Target, an antibiotic biosynthesis monooxygenase from Streptosporangiaceae (possibly a single domain): MLRVSVSKVRPEQVGRLRAWFAELSGPRRGELLATFVDEGVRHETVLLVPTSDGPLMVYVMEEEDPARSIAAFRDSAHPVDADHRAVLSAAFMGVAEYEVLLDVPAEPPADLSTGPSAEPPAARPSRPPAGGAAPGTP

Starting binder, a nanobody (VHH): QVQLQESGGGLVQAGGSLRLSCAASGTTISLYVMGWYRQAPGKEREFVATITPDGDTSYADSVKGRFTISRDNAKNTVYLQMNSLKPEDTAVYYCAVHLDPRSGYVYWGQGTQVTVSS

The predicted pose of the binder on its target:
Amino acid sequence: MLRVSVSKVRPEQVGRLRAWFAELSGPRRGELLATFVDEGVRHETVLLVPTSDGPLMVYVMEEEDPARSIAAFRDSAHPVDADHRAVLSAAFMGVAEYEVLLDVPAEPPADLSTGPSAEPPAARPSRPPAGGAAPGTP
Amino acid sequence: QVQLQESGGGLVQAGGSLRLSCAASGTTISLYVMGWYRQAPGKEREFVATITPDGDTSYADSVKGRFTISRDNAKNTVYLQMNSLKPEDTAVYYCAVHLDPRSGYVYWGQGTQVTVSS
């Protein structure tokens, strides 16, 4: 399953984000790859997209189950994941709105045919409140 | 059914202090990145502070050395200690929980007003 998230990031954190992902693709790549087993991730791509309204960061995750991937990264005791969460928590400013126009897998693997729904995880973005709290006080 | 309830806001003189609290229910905050954000009239919401499950903290440059985020997992509560308050700290302060740590998606509280008079 392919999962996409688009987030606004603090412009002053872009340098730190670039350095972090360079570290993940270089000297800490083996640590990153070890976390993929726990997460059920096959491919992780991260884009930095400059725009006139500020930088966006796009995660593209090829994963077996979004809920598993989210929980495993959140709960991970791996030092690389603790560092990763720290970098992201300092950078995020909210979500960017986007519309999915096409999302068609060529063919699901036969061994995944009984897998979870392709539906995005329950943690999908809600819009920031316009002047206060989230619209659904529980 | 996550609920975040902020408290501790109010009117304070410049140079004063306030401690904001964010009591959470319907979730266990020790598992998540927790944060504080603020919105002044006519401005966009801005980052104030975050704390990770591992205890790492981050602050906006405008509040470093004056504000401290902390967490009491036993009370399921996040705090923002605000010292040396300035009129420019006047805003609605929002508690937030990061439900997906790879996303800027946060679940927001209702907010609490902080007003700093000169």

The site combined target strands (including Arg3, Ser5 and Ser7), helices (Glu39, Ile70, Phe73, Arg74 and Arg85 to Ala90) and nearby loops. Numbering is sequential along each chain and follows no antibody scheme. All structures and outcomes are computational: a model's assessment of the predicted interface, not an assay, decided each comparison.

At the start, binder Arg102 in CDR3 formed salt bridges with target Glu39 and Glu44 and lay against Tyr59, Met61 and Phe73. Binder Asp100 paired with target Arg3, and Asp54 in CDR2 with Arg85. Binder Tyr105, Tyr107 and Trp108 touched the target's proline-rich C-terminal tail. Each candidate was built on, and compared with, the working design, meaning the best so far.

## Candidate 1: Asp54Asn

Asp54Asn, in CDR2, scored below the starting design. The aspartate had formed a salt bridge with target Arg85, and with asparagine the binder could not be placed confidently. Asparagine keeps the size but drops the charge, suggesting that the charge mattered.

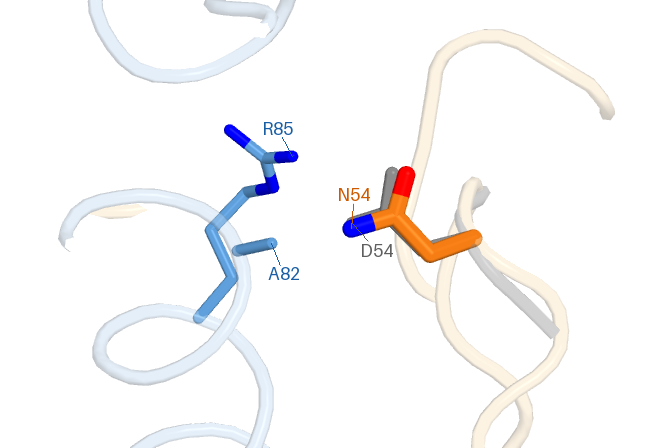
Asp54Asn laid onto the earlier pose near target Ala82 and Arg85, with the old side chain gray, the new one orange and target residues blue. Dashes in these pictures mark polar contacts in a single prediction; the description keeps to bonds found in a majority of the models.

## Candidate 2: Asp56Gly

Predicted affinity was lower with Asp56Gly, also in CDR2. The aspartate had only grazed target Ala86; glycine made no consistent contact, and the pose shifted. Removing the side chain may have loosened the loop as well as giving up that light contact.

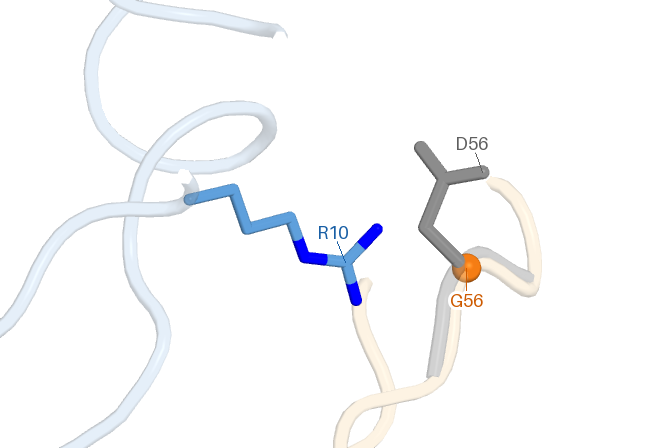
Asp56Gly near target Arg10, with the old binder laid onto the new pose.

## Candidate 3: Val33Gln/Tyr105Gln

Val33Gln/Tyr105Gln ranked far lower. Val33 in CDR1 had rested on target Ser89, and Tyr105 in CDR3 on Arg124 and Pro125 of the tail. No reliable pose remained. Both mutations replaced a packing group with a flexible polar one, and either could have been responsible.

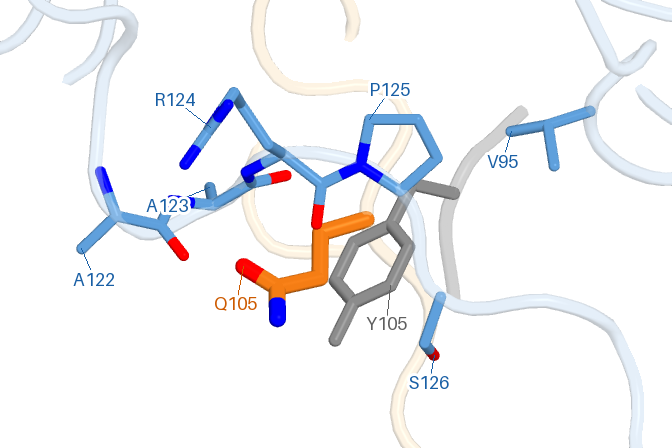
Tyr105Gln laid onto the earlier pose, with target Val95, Arg124 and Pro125.

## Candidate 4: Pro101Gly/Gly104Tyr

The CDR3 pair Pro101Gly/Gly104Tyr underperformed heavily in silico. Pro101 had packed against target Phe73, Arg74 and Arg85, while the Gly104 backbone hydrogen-bonded to Ser7. The model found no convincing placement. Losing the proline's rigidity, crowding the target strand with a large ring, or both, could explain this.

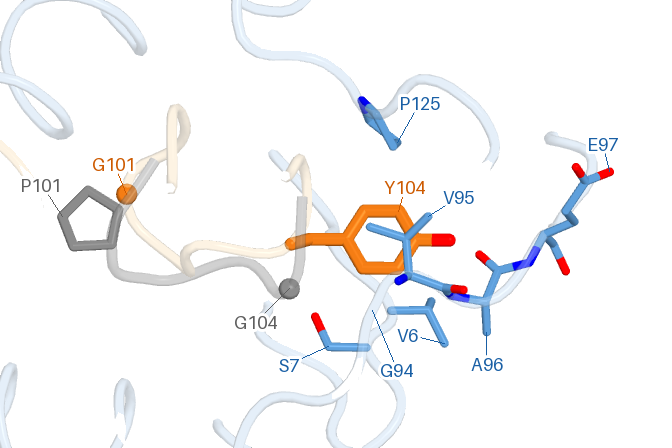
Pro101Gly/Gly104Tyr laid onto the earlier pose, near target Val6, Ser7 and Val95.

## Candidate 5: Asp54Pro/Tyr105His

Asp54Pro/Tyr105His was computed to be strongly unfavorable. The original residues had paired with target Arg85 and leaned on Arg124 and Pro125, respectively, and the variant's pose was uncertain. Loss of the acid at position 54 fitted candidate 1, although the proline's backbone constraint and the histidine may have contributed.

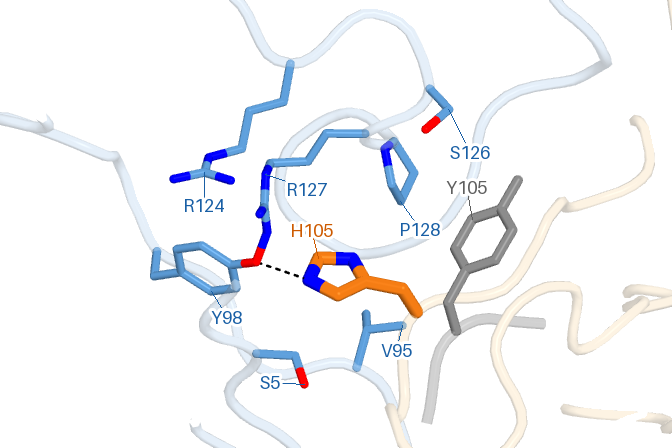
Tyr105His with target Val95, Tyr98, Arg124 and Pro128.

## Candidate 6: Gly104Ala

Gly104Ala, in CDR3, scored far above the starting design. Where glycine had made a backbone hydrogen bond to target Ser7, alanine packed against Val95. The pose shifted: binder Leu31 reached target Arg74, and binder Tyr37 and His98 met Phe92. Meanwhile, Pro101 lost target Arg74, Arg102 its salt bridge to Glu44, and Tyr105 its contact with Pro125.

A methyl group adds a little nonpolar surface and restricts the backbone, which may have settled CDR3 in a position allowing broader packing. This candidate became the working design.

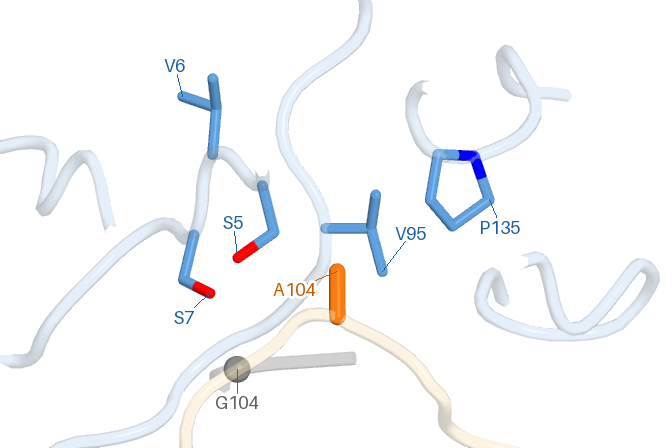
Gly104Ala near target Ser5, Ser7 and Val95, with the old binder laid onto the new pose.

## Candidate 7: Asp56Val/Tyr107Asp

Asp56Val/Tyr107Asp outperformed the working design in silico. Asp56 by now lay against target Ala86, and valine kept that contact; CDR3 position 107 had no stable partner before or after. As the pose shifted, binder Tyr32 lost a hydrogen bond to target Arg74, and Arg102 left Met61. Valine plausibly suited the alanine's methyl group better than a carboxylate did, but neither mutation was tested alone. Both were carried forward.

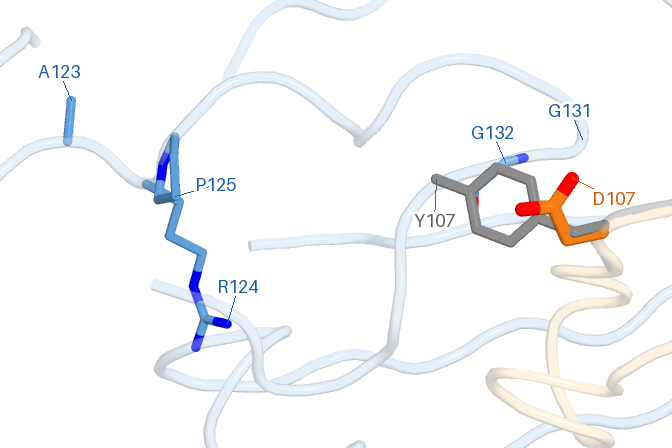
Tyr107Asp with target tail residues Ala123, Arg124 and Pro125.

## Candidate 8: Asp54Met/Leu99Ser

Predicted affinity was much lower for Asp54Met/Leu99Ser. Asp54 had touched target Ala82 and paired with Arg85, whereas Leu99 in CDR3 had only brushed Ile70. Once again, a variant without the acid had no dependable pose, though the smaller, polar serine might also have unsettled CDR3.

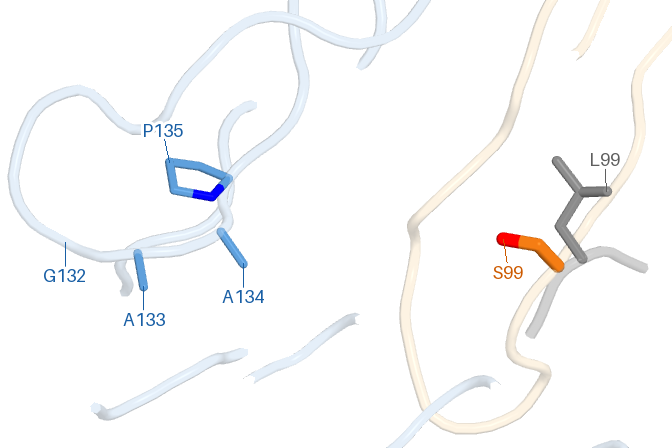
Leu99Ser with target tail residues Gly132 to Pro135.

## Candidate 9: Tyr32Trp

Tyr32Trp, in CDR1, ranked far below the working design. Tyrosine had packed on target Arg74, and tryptophan reached both Arg74 and Arg85. However, the pose shifted and framework Trp108 lost target Phe92. The larger ring may have gained its local contact at the expense of the overall fit.

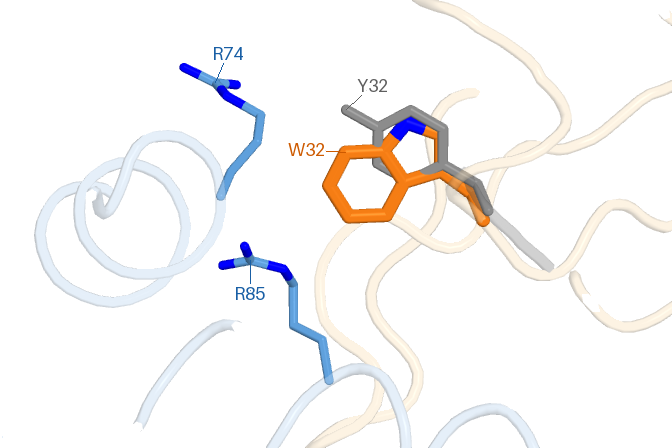
Tyr32Trp with target Arg74 and Arg85, the old binder laid onto the new pose.

## Candidate 10: Val56Trp/Ser58Tyr

Val56Trp/Ser58Tyr scored far lower. These CDR2 positions had rested on target Ala86 and Ala90. In a different pose, tryptophan lay against Arg10 and Met93, and tyrosine against Met93. The alanine-bearing helix face probably could not accommodate the added bulk, though the two mutations were not separated.

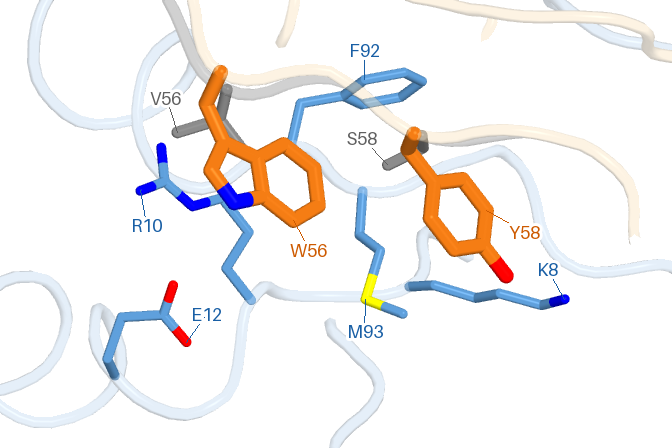
Val56Trp/Ser58Tyr near target Arg10, Phe92 and Met93, with the old binder laid onto the new pose.

## Candidate 11: Asp100Asn/Tyr105Arg

The CDR3 mutations Asp100Asn/Tyr105Arg were computed to be highly unfavorable. Asn100 stayed on target Ile70 but lacked the salt bridge to Arg3, and Arg105 lost the tyrosine's faint contact with Ile70. In the shifted pose, binder Ala104 gained target Ser7, but Leu31 left Arg74, and hydrogen bonds from Arg102 to the Ser69 backbone and from Ser103 to Arg3 disappeared. Removing an acid and adding a base probably suited the region around target Arg3 poorly.

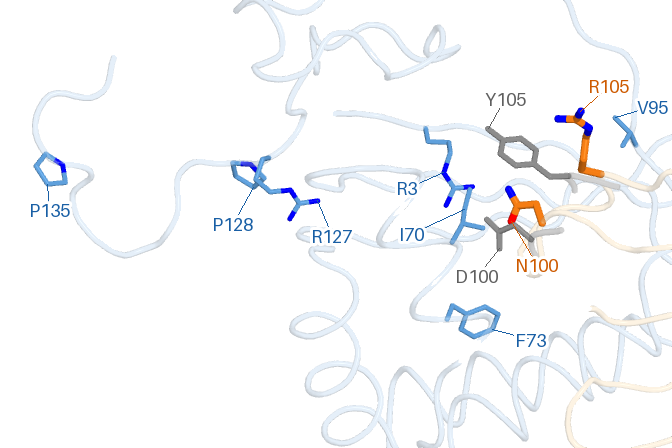
Asp100Asn/Tyr105Arg with target Arg3, Ile70 and Phe73.

## Candidate 12: Leu99Trp

In silico, Leu99Trp underperformed by a wide margin. Leucine had lightly touched target Ile70, while tryptophan found no steady partner. The binder moved: framework Tyr37 gained a hydrogen bond to the target Val95 backbone, Phe47 traded Arg10 for Met93, and Leu31 and Val33 lost Arg74 and Ser89. Leucine may therefore have mattered mainly by shaping CDR3.

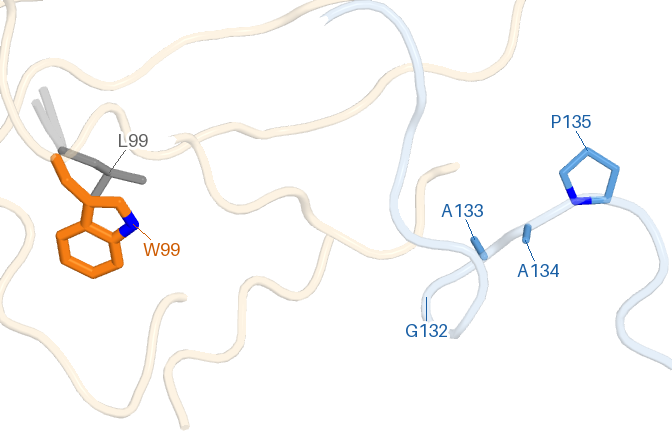
Leu99Trp with target Gly132, Ala133, Ala134 and Pro135.

## Candidate 13: Thr52Tyr

Thr52Tyr, in CDR2, ranked much lower. Threonine had sat against target Ala86, and with tyrosine the model could not position the binder with confidence. The ring was probably too large for this close approach to the helix.

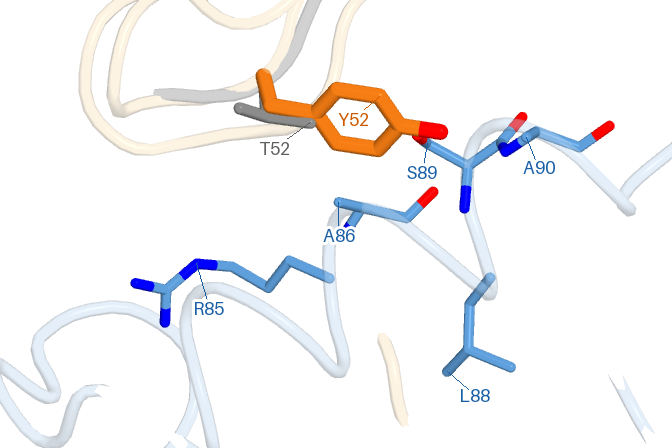
Thr52Tyr laid onto the earlier pose, beside target Arg85, Ala86 and Ser89.

## Candidate 14: Tyr32Met

With Tyr32Met, predicted affinity was far lower. Methionine did not maintain the tyrosine's packing on target Arg74, and the pose shifted. A flat aromatic ring suits an arginine side chain, but given candidate 9, the position appeared to need tyrosine's particular size or hydroxyl too.

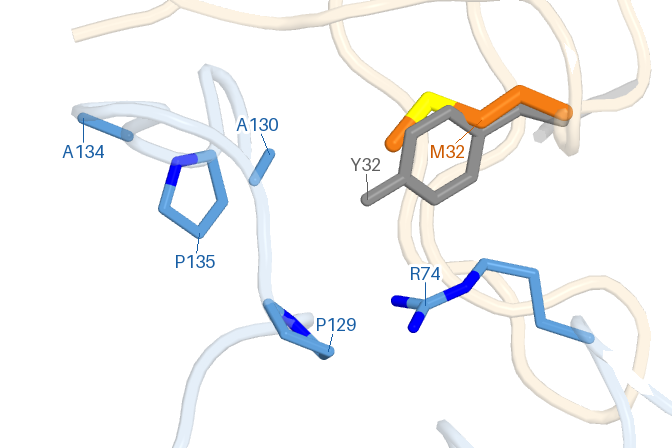
Tyr32Met with target Arg74, Pro129 and Pro135.

## Candidate 15: Leu31Thr/Tyr105Phe

Leu31Thr/Tyr105Phe scored well below the working design, a large drop. In CDR1, the shorter threonine lost leucine's contact with target Arg74, while Phe105 packed on Ile70, which tyrosine had only skimmed. The pose shifted, separating binder Thr50 from target Ser89 and Asp54 from Ala82 and Arg85. The closer contact at position 105 apparently did not offset these losses, which could not be assigned to either mutation.

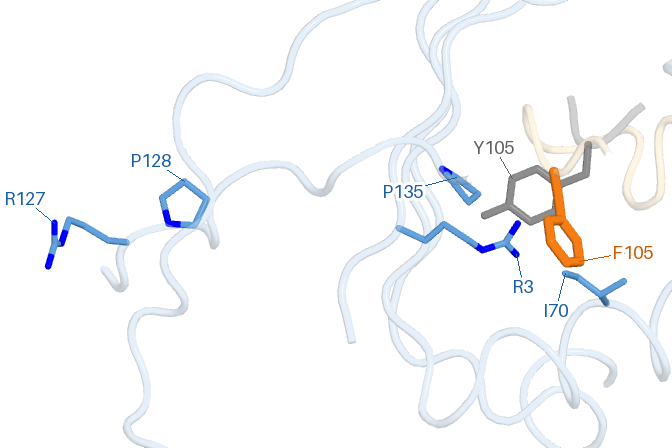
Tyr105Phe with target Arg3, Ile70 and Pro128.

## Candidate 16: Val33Thr/Pro101Ser

Val33Thr/Pro101Ser was computed to be very unfavorable. Threonine retained only a trace of valine's contact with target Ser89, and serine kept proline's contact with Leu88 but not Phe73. In the altered pose, binder Thr50, Asp54 and Trp108 lost target Ser89, Ala82 and Phe92, respectively. Both mutations put hydroxyls into packing positions, which may have weakened the fit.

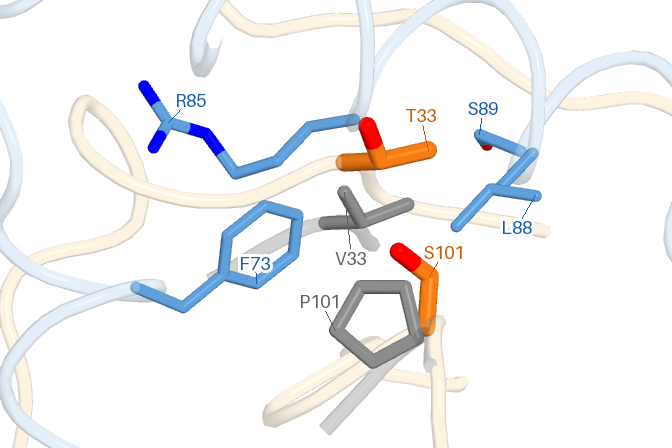
Val33Thr/Pro101Ser with target Phe73, Arg85, Leu88 and Ser89.

## Final design and what the target favors

The best design was candidate 7, carrying Asp56Val/Gly104Ala/Tyr107Asp. It ranked far higher than the start, and its interface was predicted with confidence.

Final sequence: QVQLQESGGGLVQAGGSLRLSCAASGTTISLYVMGWYRQAPGKEREFVATITPDGVTSYADSVKGRFTISRDNAKNTVYLQMNSLKPEDTAVYYCAVHLDPRSAYVDWGQGTQVTVSS

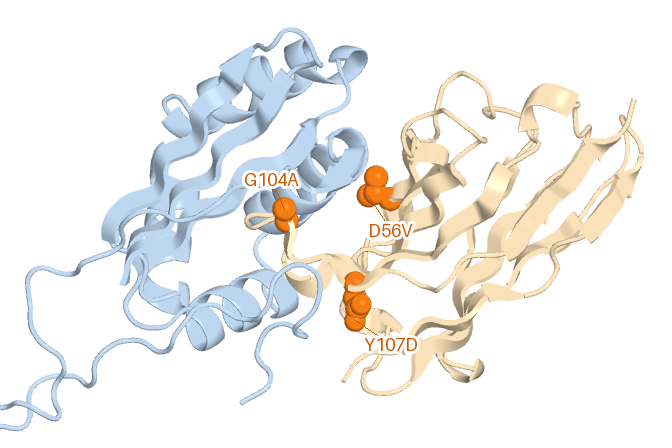
The final complex, with the target pale blue, the binder pale orange and side chains that differ from the start as orange spheres.

The predictions favored acids facing the target's arginines: binder Asp54 against Arg85 and, with less direct evidence, Asp100 against Arg3. Binder Arg102, never mutated, paired with target Glu39, hydrogen-bonded to Ser5 and Ser69, and packed on Tyr59, Phe73 and Leu88. Beside it, Pro101 offered a rigid, nonpolar surface to Phe73 and Leu88. Alanine at position 104 gave the clearest single gain, perhaps through loop shape, since its Val95 contact was not evident in the final interface.

Along the target's Ala86 to Ala90 helix face, the predictions favored compact side chains: binder Val33, Thr50, Thr52, Val56 and Ser58. Larger packing groups belonged elsewhere, with Leu31 and Tyr32 on target Arg74, and Tyr37, His98, Val106 and Trp108 around Phe92. The final interface included no steady contact with the target's tail.

The predictions argued against neutralizing Asp54, adding large rings to CDR2 or position 99, replacing Tyr32 with tryptophan or methionine, and stripping position 56 to glycine. Replacements of Leu31, Val33, Pro101 and Tyr105 also ranked lower, but were tested only in pairs. A new contact alone did not raise predicted affinity when it displaced the binder from its other contacts.